# Substitutions in a minibinder against a PemK-like, MazF-like toxin

The target was the PemK-like, MazF-like toxin of a type II toxin-antitoxin system from Bacteroidales.

Target sequence (possibly one domain of the protein): MINLQLSNWKSILQDIYCPVIGSIWVAPNGIWDNHFAHNKDKDDFHPSVVGRVFDENKKCWIIPGTSKDYNKGTNVFRVKINPNDPDCPYSYFLIKLRMTYNSKDLTNLQRGWNGIDSLSDSQIEELKLQIKFSLGINV

Starting minibinder: PSEEAIDSATQLAALRKARSIVEQLERMFREAGDQPEALRVVQRTLRQVRRNIERVERQLARVRAEEAAAS

Co-folded model of the target and the binder:
């Protein structure tokens, strides 16, 4: 039984937070448990997108994005989330560099990138298809 | 039922539980009346949870329809 008091409402909301597939979050370079942004300033940022939600909403995948087209050897989901950069209007989300993340820790990240805080419904369907293509997993 | 259907149903149950908790928080803050910023955050959270429920319901319905067509 959850102890509902007005004094602990923030902790309650954090504990029950349910991430949204396709939501976009600002990820400090230092959070990744893999080699993404390994050689970059740990206090700088990249966008991330939620790609899977599991373990009764307690865990999700966050997928890192870069403005550079890493088609070579990496399965990517390309999406236009840099509308004010005519030279690099796209972000390339590197599905194989996804990280398992605690859903409640998303509440500690800034929501949105360049004023875009979620993929559209059609973009979410494209993301799911790309994950199936890249990993053989239906999400 | 497939693993995808089971996962979606499990997610939906967790979302419905979260909705009940957030609805109770909204009621408590509305009745107290002294923290309008907290009420706004709770109301925004409730809208997000309801939207997520609708999305997962559509996903589960789609998965079940695909499974029925494949059988």
């Amino acid at each position: 039984m959850i102890n509902l008091q007005l004094s602990n409402w923030k902790s309650i909301l954090q504990d029950i937070y349910c991430p949204v597939i396709g939501s976009i979050w600002v990820a400090p370079n230092g959070i990744w448990d893999n080699h993404f942004a390994h050689n970059k300033d740990k206090d700088d940022f990249h966008p991330s997108v939620v790609g899977r939600v599991f373990d009764e909403n307690k865990k999700c995948w966050i997928i890192p994005g870069t403005s550079k087209d890493y088609n070579k050897g990496t399965n990517v989901f390309r999406v236009k989330i840099n509308p004010n950069d005519p030279d690099c209007p796209y972000s390339y989300f590197l599905i194989k560099l996804r990280m398992t993340y605690n859903s409640k820790d998303l509440t500690n990240l800034q929501r949105g990138w360049n004023g875009i805080d979620s993929l559209s419904d059609s973009q979410i369907e494209e993301l799911k298809l790309q994950i199936k293509f890249s990993l053989g997993i239906n999400v | 039922p497939s693993e995808e259907a089971i996962d979606s149903a499990t997610q939906l149950a967790a979302l419905r539980k979260a909705r009940s908790i957030v609805e109770q928080l909204e009621r408590m803050f509305r009745e107290a009346g002294d923290q309008p910023e907290a009420l706004r955050v709770v109301q925004r959270t409730l809208r997000q949870v309801r939207r997520n429920i609708e999305r997962v319901e559509r996903q589960l319905a789609r998965v079940r329809a695909e499974e029925a067509a494949a059988s």

Every structure and every effect on binding described here was predicted by computer, not measured.

## Trial 1: R58K

Arg58, on the binder's second helix, only grazed target Asp121. With lysine there, the design ranked about level with the start, which remained the baseline. Lys58 made no lasting target contact. Exchanging one positive side chain for another at a marginal contact probably mattered little.

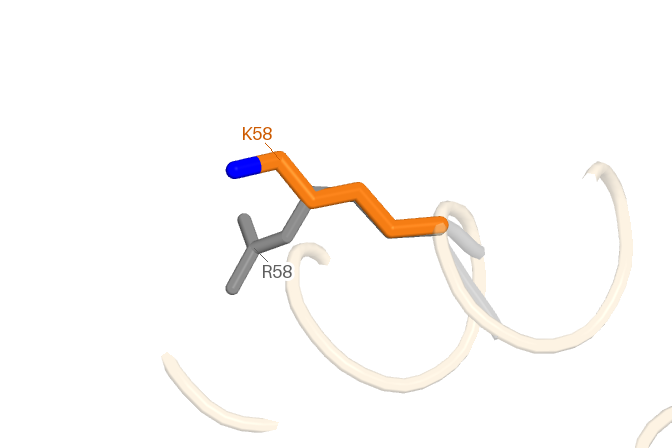
R58K, with the old binder laid onto the new pose and no target residue near enough to draw; close-ups show old side chains in gray, new ones in orange and target residues in blue. Only one of the repeated predictions is pictured each time, with dashes for its possible hydrogen bonds; the discussion ignores those that don't recur across predictions.

## Trial 2: V22T

Val22, on the binder's first helix, lightly touched target Leu13 and Ile16. Threonine was expected to enhance affinity, and V22T entered the baseline. Thr22 touched the same residues just as lightly, but binder Leu25 now packed against target Trp9, and binder Val56 against target Val20. The benefit may have come indirectly, from how the helices settled.

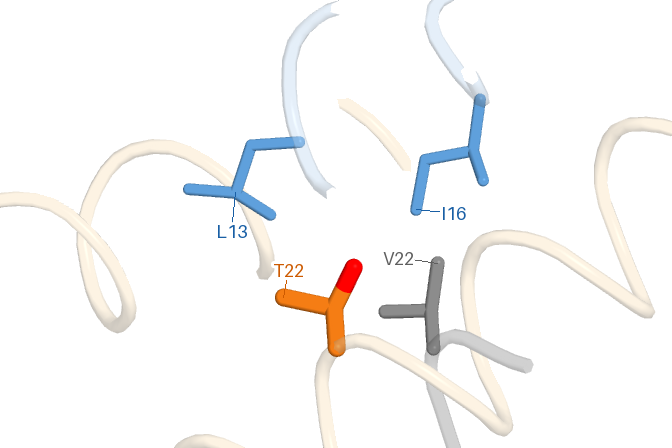
V22T beside target Leu13 and Ile16.

## Trial 3: F29A

Phe29, on helix 1, rested against target Leu6 and Trp9. The alanine variant ranked far lower and was discarded. It could not be placed reliably on the target, suggesting that this baseline depended on the ring to cover those hydrophobic residues.

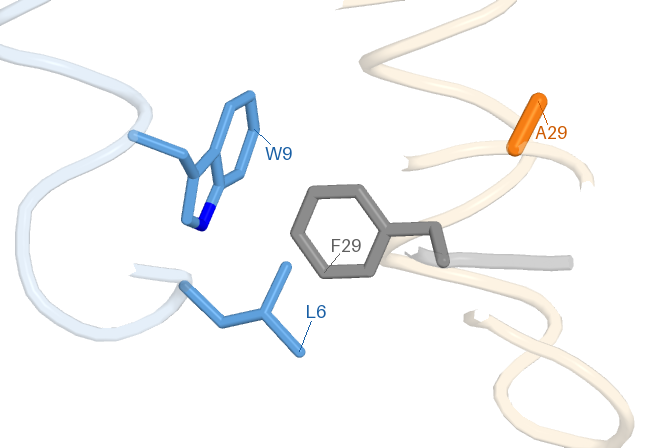
F29A laid onto the earlier design's pose, with target Leu6 and Trp9.

## Trial 4: Q11M and A14R

On helix 1, Gln11 hydrogen-bonded to the backbone of target Pro19 and packed against target Asn57, while Ala14 brushed target Cys18 and Asn57. Together, the substitutions were expected to reduce affinity greatly, and no dependable pose emerged. Methionine cannot reproduce glutamine's hydrogen bond, a plausible cause, although this trial did not separate the two changes.

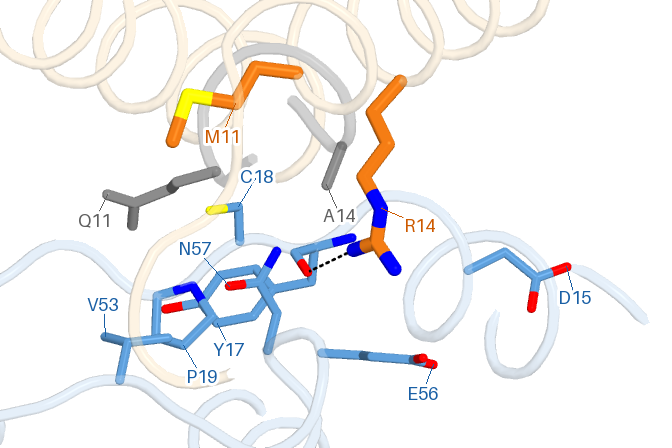
Q11M and A14R among target residues including Cys18, Pro19, Glu56 and Asn57.

## Trial 5: E4D and K17E

Glu4 formed a salt bridge with target Lys128, whereas Lys17, also on helix 1, had no persistent partner. The variant ranked lower than the baseline. Neither new residue held a target contact, and binder Val56 left target Val20. Aspartate may have been too short to reach the lysine, but the charge reversal at 17 could also have contributed.

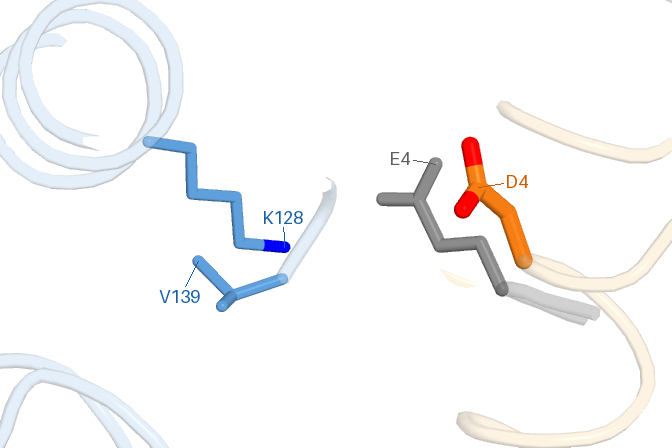
E4D with target Lys128 and Val139.

## Trial 6: L25E and V41L

Leu25 on helix 1 nestled among target Leu4, Trp9 and Leu13, and Val41 on helix 2 met the same tryptophan. This pair ranked far lower, leaving the binder's position uncertain. Burying a carboxylate in a hydrophobic patch is costly, which made L25E the likelier cause, though neither substitution was tested alone.

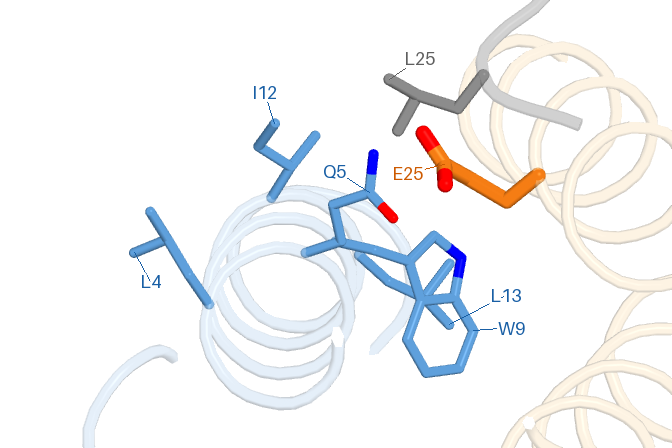
L25E with target Leu4, Gln5, Trp9, Ile12 and Leu13.

## Trial 7: D7L and A18Q

On helix 1, Asp7 had no stable target contact and Ala18 lay against target Ile16. The double substitution ranked higher and became the baseline. Leu7 packed against target Asn138 and Val139. Gln18 kept the Ile16 contact, reached target Tyr17 and hydrogen-bonded to the backbone of target Cys18. Binder Glu3 also gained a hydrogen bond to target Asn138. Some packing was lost elsewhere, but a broader grip along helix 1 apparently outweighed it.

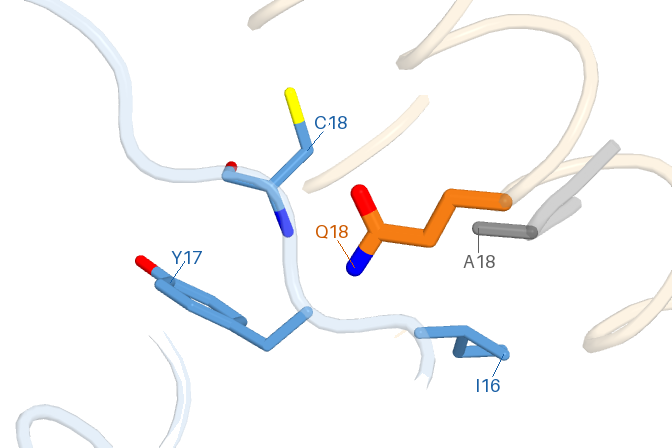
A18Q with target Ile16, Tyr17 and Cys18.

## Trial 8: K17E and Q18A

Lys17 still lacked a regular partner, while Gln18 engaged target Ile16, Tyr17 and the Cys18 backbone. Changing both was expected to reduce affinity sharply. No reliable complex was obtained. Losing the glutamine's packing and hydrogen bond seemed the simplest explanation, with the role of K17E unresolved.

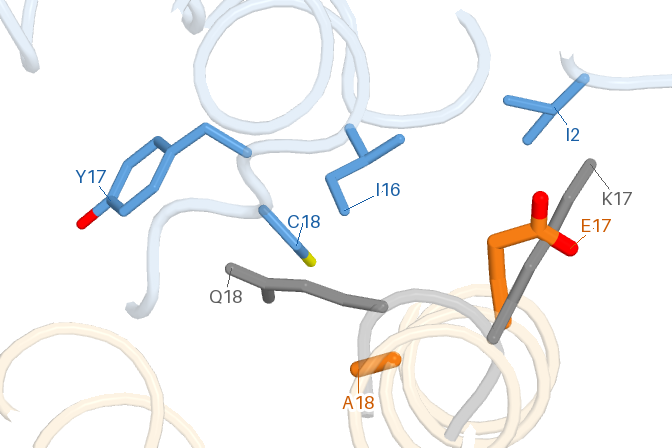
K17E and Q18A laid onto the earlier design's pose, with target Ile2, Ile16, Tyr17 and Cys18.

## Trial 9: L7A and A14T

Leu7 covered target Asn138 and Val139, and Ala14 sat against target Asn57. The resulting design ranked lower. Thr14 packed against target Cys18 and Asn57 and hydrogen-bonded to the latter, but Ala7 lost touch with the target and binder Glu3 lost its bond to Asn138. The gains at 14 probably could not make up for releasing the target's C-terminus.

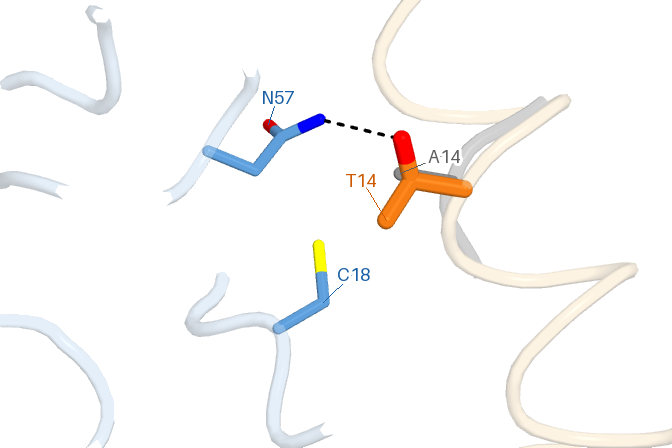
A14T with target Cys18 and Asn57.

## Trial 10: A14M and Q59H

Ala14 contacted target Asn57, and Gln59 on helix 2 hydrogen-bonded to target Lys128. These substitutions were expected to reduce affinity. Met14 added contact with target Glu56, but His59 scarcely reached Lys128. Binder Glu3 and Leu7 also lost their respective contacts with target Asn138 and Val139. Those losses might explain the decline, whichever substitution drove it.

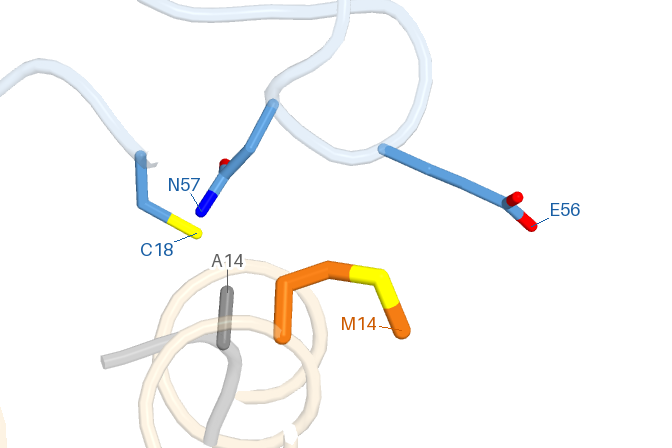
A14M with target Cys18, Glu56 and Asn57.

## Trial 11: R58L

In the current baseline, Arg58 formed a salt bridge with target Asp121. Leucine ranked lower and held no target contact. Since lysine had been tolerated earlier, a positive charge near this aspartate appeared to be the useful feature.

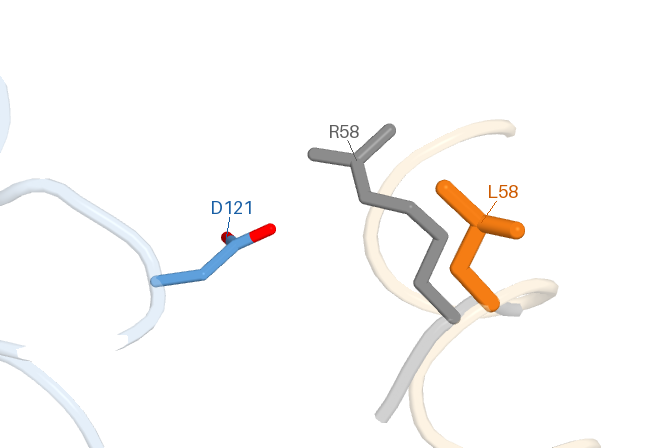
R58L with target Asp121.

## Trial 12: Q18A

Gln18 packed against target Ile16 and Tyr17 and bonded to the target's Cys18 backbone. On its own, the return to alanine ranked far lower and gave no trustworthy pose. Q18A was thus sufficient for a drop like that in trial 8, probably because a methyl group cannot replace the amide's hydrogen bond. Earlier baselines had managed with Ala18, so the size of the penalty seemed to depend on the surrounding sequence.

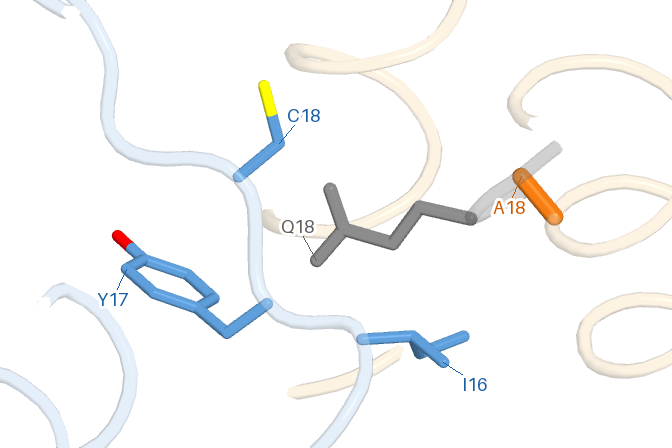
Q18A with target Ile16, Tyr17 and Cys18.

## Trial 13: V41Y and Q59Y

On helix 2, Val41 leaned on target Trp9 and Gln59 hydrogen-bonded to target Lys128. A large reduction in affinity was predicted for the two tyrosines. Yet Tyr41 touched both Trp9 and Leu13 of the target, and Tyr59 kept the hydrogen bond. Farther away, binder Glu3 lost its bond to target Asn138, and binder Leu7 left target Val139. The bulky rings may have shifted the binder, though the contacts did not fully explain so large a drop.

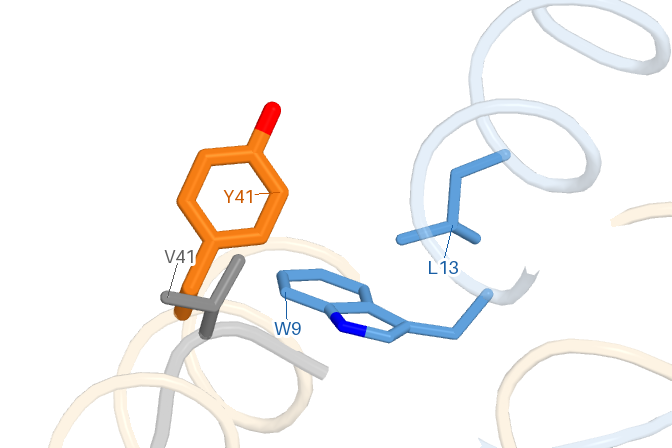
V41Y with target Trp9 and Leu13.

## Trial 14: F29A and T45H

Phe29 still lay against target Leu6 and Trp9, while Thr45 on helix 2 only skimmed target Leu13. The combination ranked higher, and both substitutions were carried forward. Ala29 retained just a faint contact with Leu6, but His45 packed against Leu13. Binder Leu25 regained target Trp9, and Gln35 in the binder's loop met target Leu6.

F29A alone had ranked far lower in trial 3. Histidine may have supplied packing that made the phenyl ring dispensable, but the baseline had also acquired Leu7 and Gln18, so T45H could not take sole credit.

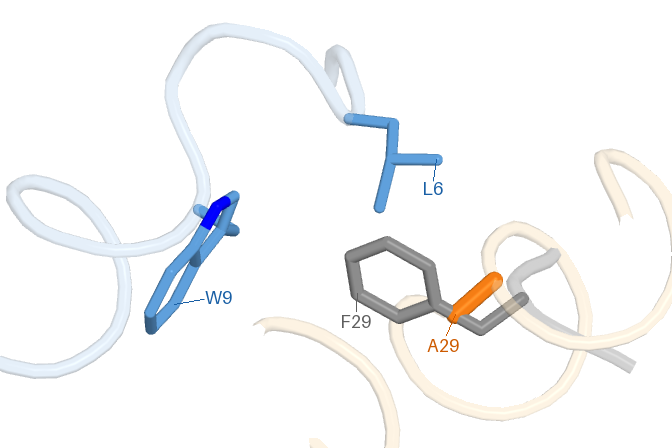
F29A with target Leu6 and Trp9.

## Trial 15: A14L and L15W

Ala14 touched target Asn57, and its helix 1 neighbor Leu15 packed against target Cys18 and Val20. Enlarging both was expected to reduce affinity substantially. Leu14 added target Glu56 and Trp15 kept the old partners, but binder Gln11 lost its bond to the target's Pro19 backbone, and binder Leu25 left target Leu4. The extra bulk, perhaps mainly the tryptophan's, may have displaced helix 1.

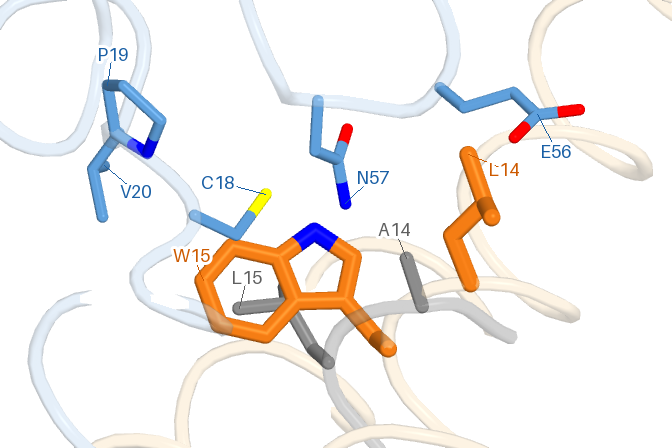
A14L and L15W with target Cys18, Pro19, Val20, Glu56 and Asn57.

## Trial 16: E3D

Glu3, near the start of helix 1, hydrogen-bonded to target Asn138. Aspartate left predicted affinity essentially unchanged and was not adopted. The shorter side chain hardly reached Asn138, suggesting that this bond contributed little and that its loss alone was unlikely to explain earlier declines.

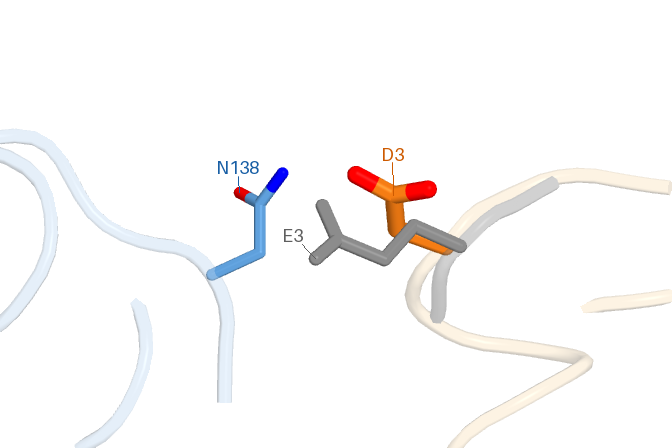
E3D with target Asn138.

## Trial 17: A14R

Ala14, against target Asn57, was this time replaced alone. The arginine variant ranked about the same, so the baseline stood. Arg14 packed against target Glu56 and Asn57, and binder Glu4 gained a salt bridge with target Lys128. Position 14 apparently had room for a long side chain, which pointed toward Q11M as the problem in trial 4, albeit on a different baseline.

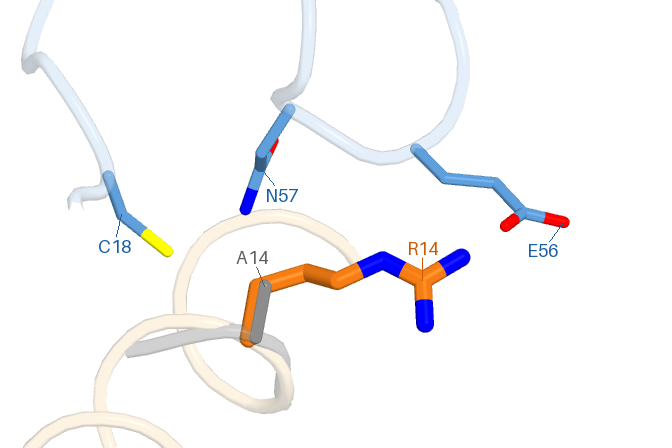
A14R with target Cys18, Glu56 and Asn57.

## Trial 18: T22V and Q59D

Thr22 made glancing contact with target Leu13 and Ile16, as Gln59 now did with target Ile124, Glu125 and Lys128. The variant ranked far lower and adopted a different pose. Val22 had no consistent contact, and Asp59 sat near the likewise negative target Glu125. Charge repulsion and the reversal of the favorable V22T could both have played a part.

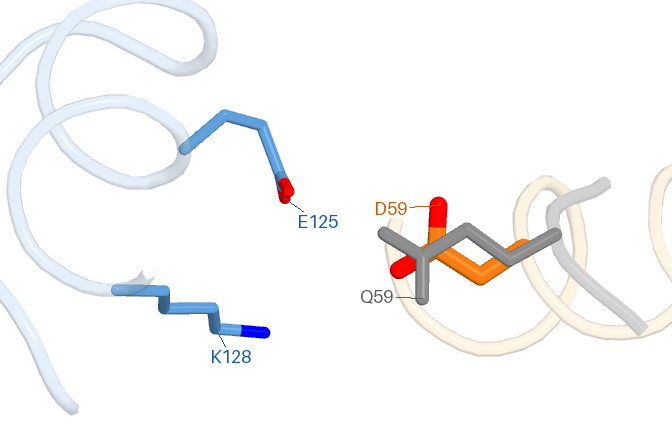
Q59D with target Glu125 and Lys128, the old binder laid onto the new pose.

## Trial 19: A14Q and E37I

Ala14 rested on target Asn57, and Glu37 on helix 2 lay against target Trp9. No appreciable change in affinity was expected from this pair, and the baseline was kept. Gln14 extended to target Glu56, while Ile37 preserved the tryptophan contact. Both positions seemed tolerant, although opposing effects could have canceled out.

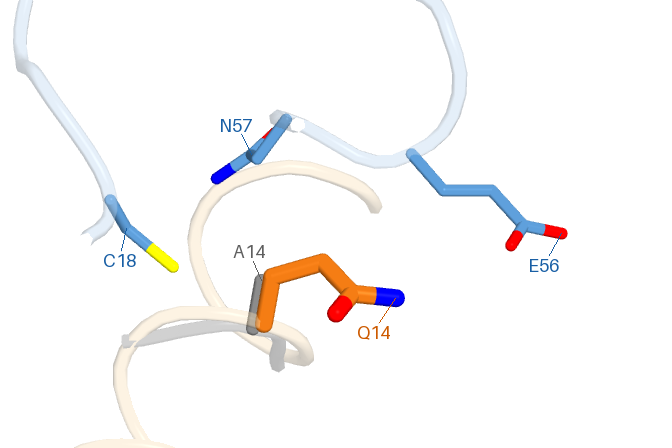
A14Q with target Cys18, Glu56 and Asn57.

## The final design

The best design was that of trial 14, which carried D7L, A18Q, V22T, F29A and T45H. It ranked far higher than the start, and its interface was predicted with confidence.

Final sequence: PSEEAILSATQLAALRKQRSITEQLERMAREAGDQPEALRVVQRHLRQVRRNIERVERQLARVRAEEAAAS

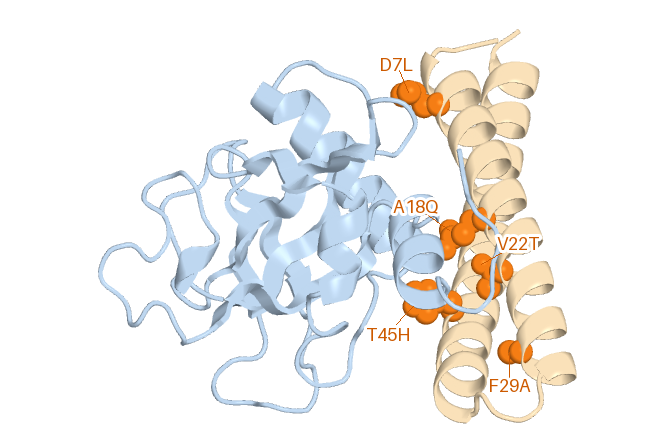
The whole final complex, with the target in pale blue, the binder in pale orange and side chains that differ from the start as orange spheres.

## What this target wants from a binder

The predictions favored largely hydrophobic cover for target Leu4, Leu6, Trp9, Leu13 and Ile16, supplied by binder Ile21, Leu25, Met28, Ala38 and Val41. Nearby, threonine was preferred to valine at 22. Alanine at 29 was favored only in a design that also had His45, Leu7 and Gln18.

Along the target loop from Tyr17 to Val20, the favored designs used binder Gln11 and Gln18 to hydrogen-bond to the backbone, with Leu15 packed between them. The evidence was most direct for Gln18. Toward the edges, they placed a hydrophobic Leu7 against the target's C-terminus, and positive Arg58 and Arg62 opposite target Asp121 and Glu125, although position 62 was never varied.

The predictions argued against alanine at binder position 18 and against losing the positive charge at 58. Less certainly, because the substitutions came in pairs, they disfavored acids at 25 or 59, methionine at 11, and large aromatic rings at 15, 41 or 59. Alanine was enough at 14, where larger side chains added contacts but never appeared in a higher-ranking design.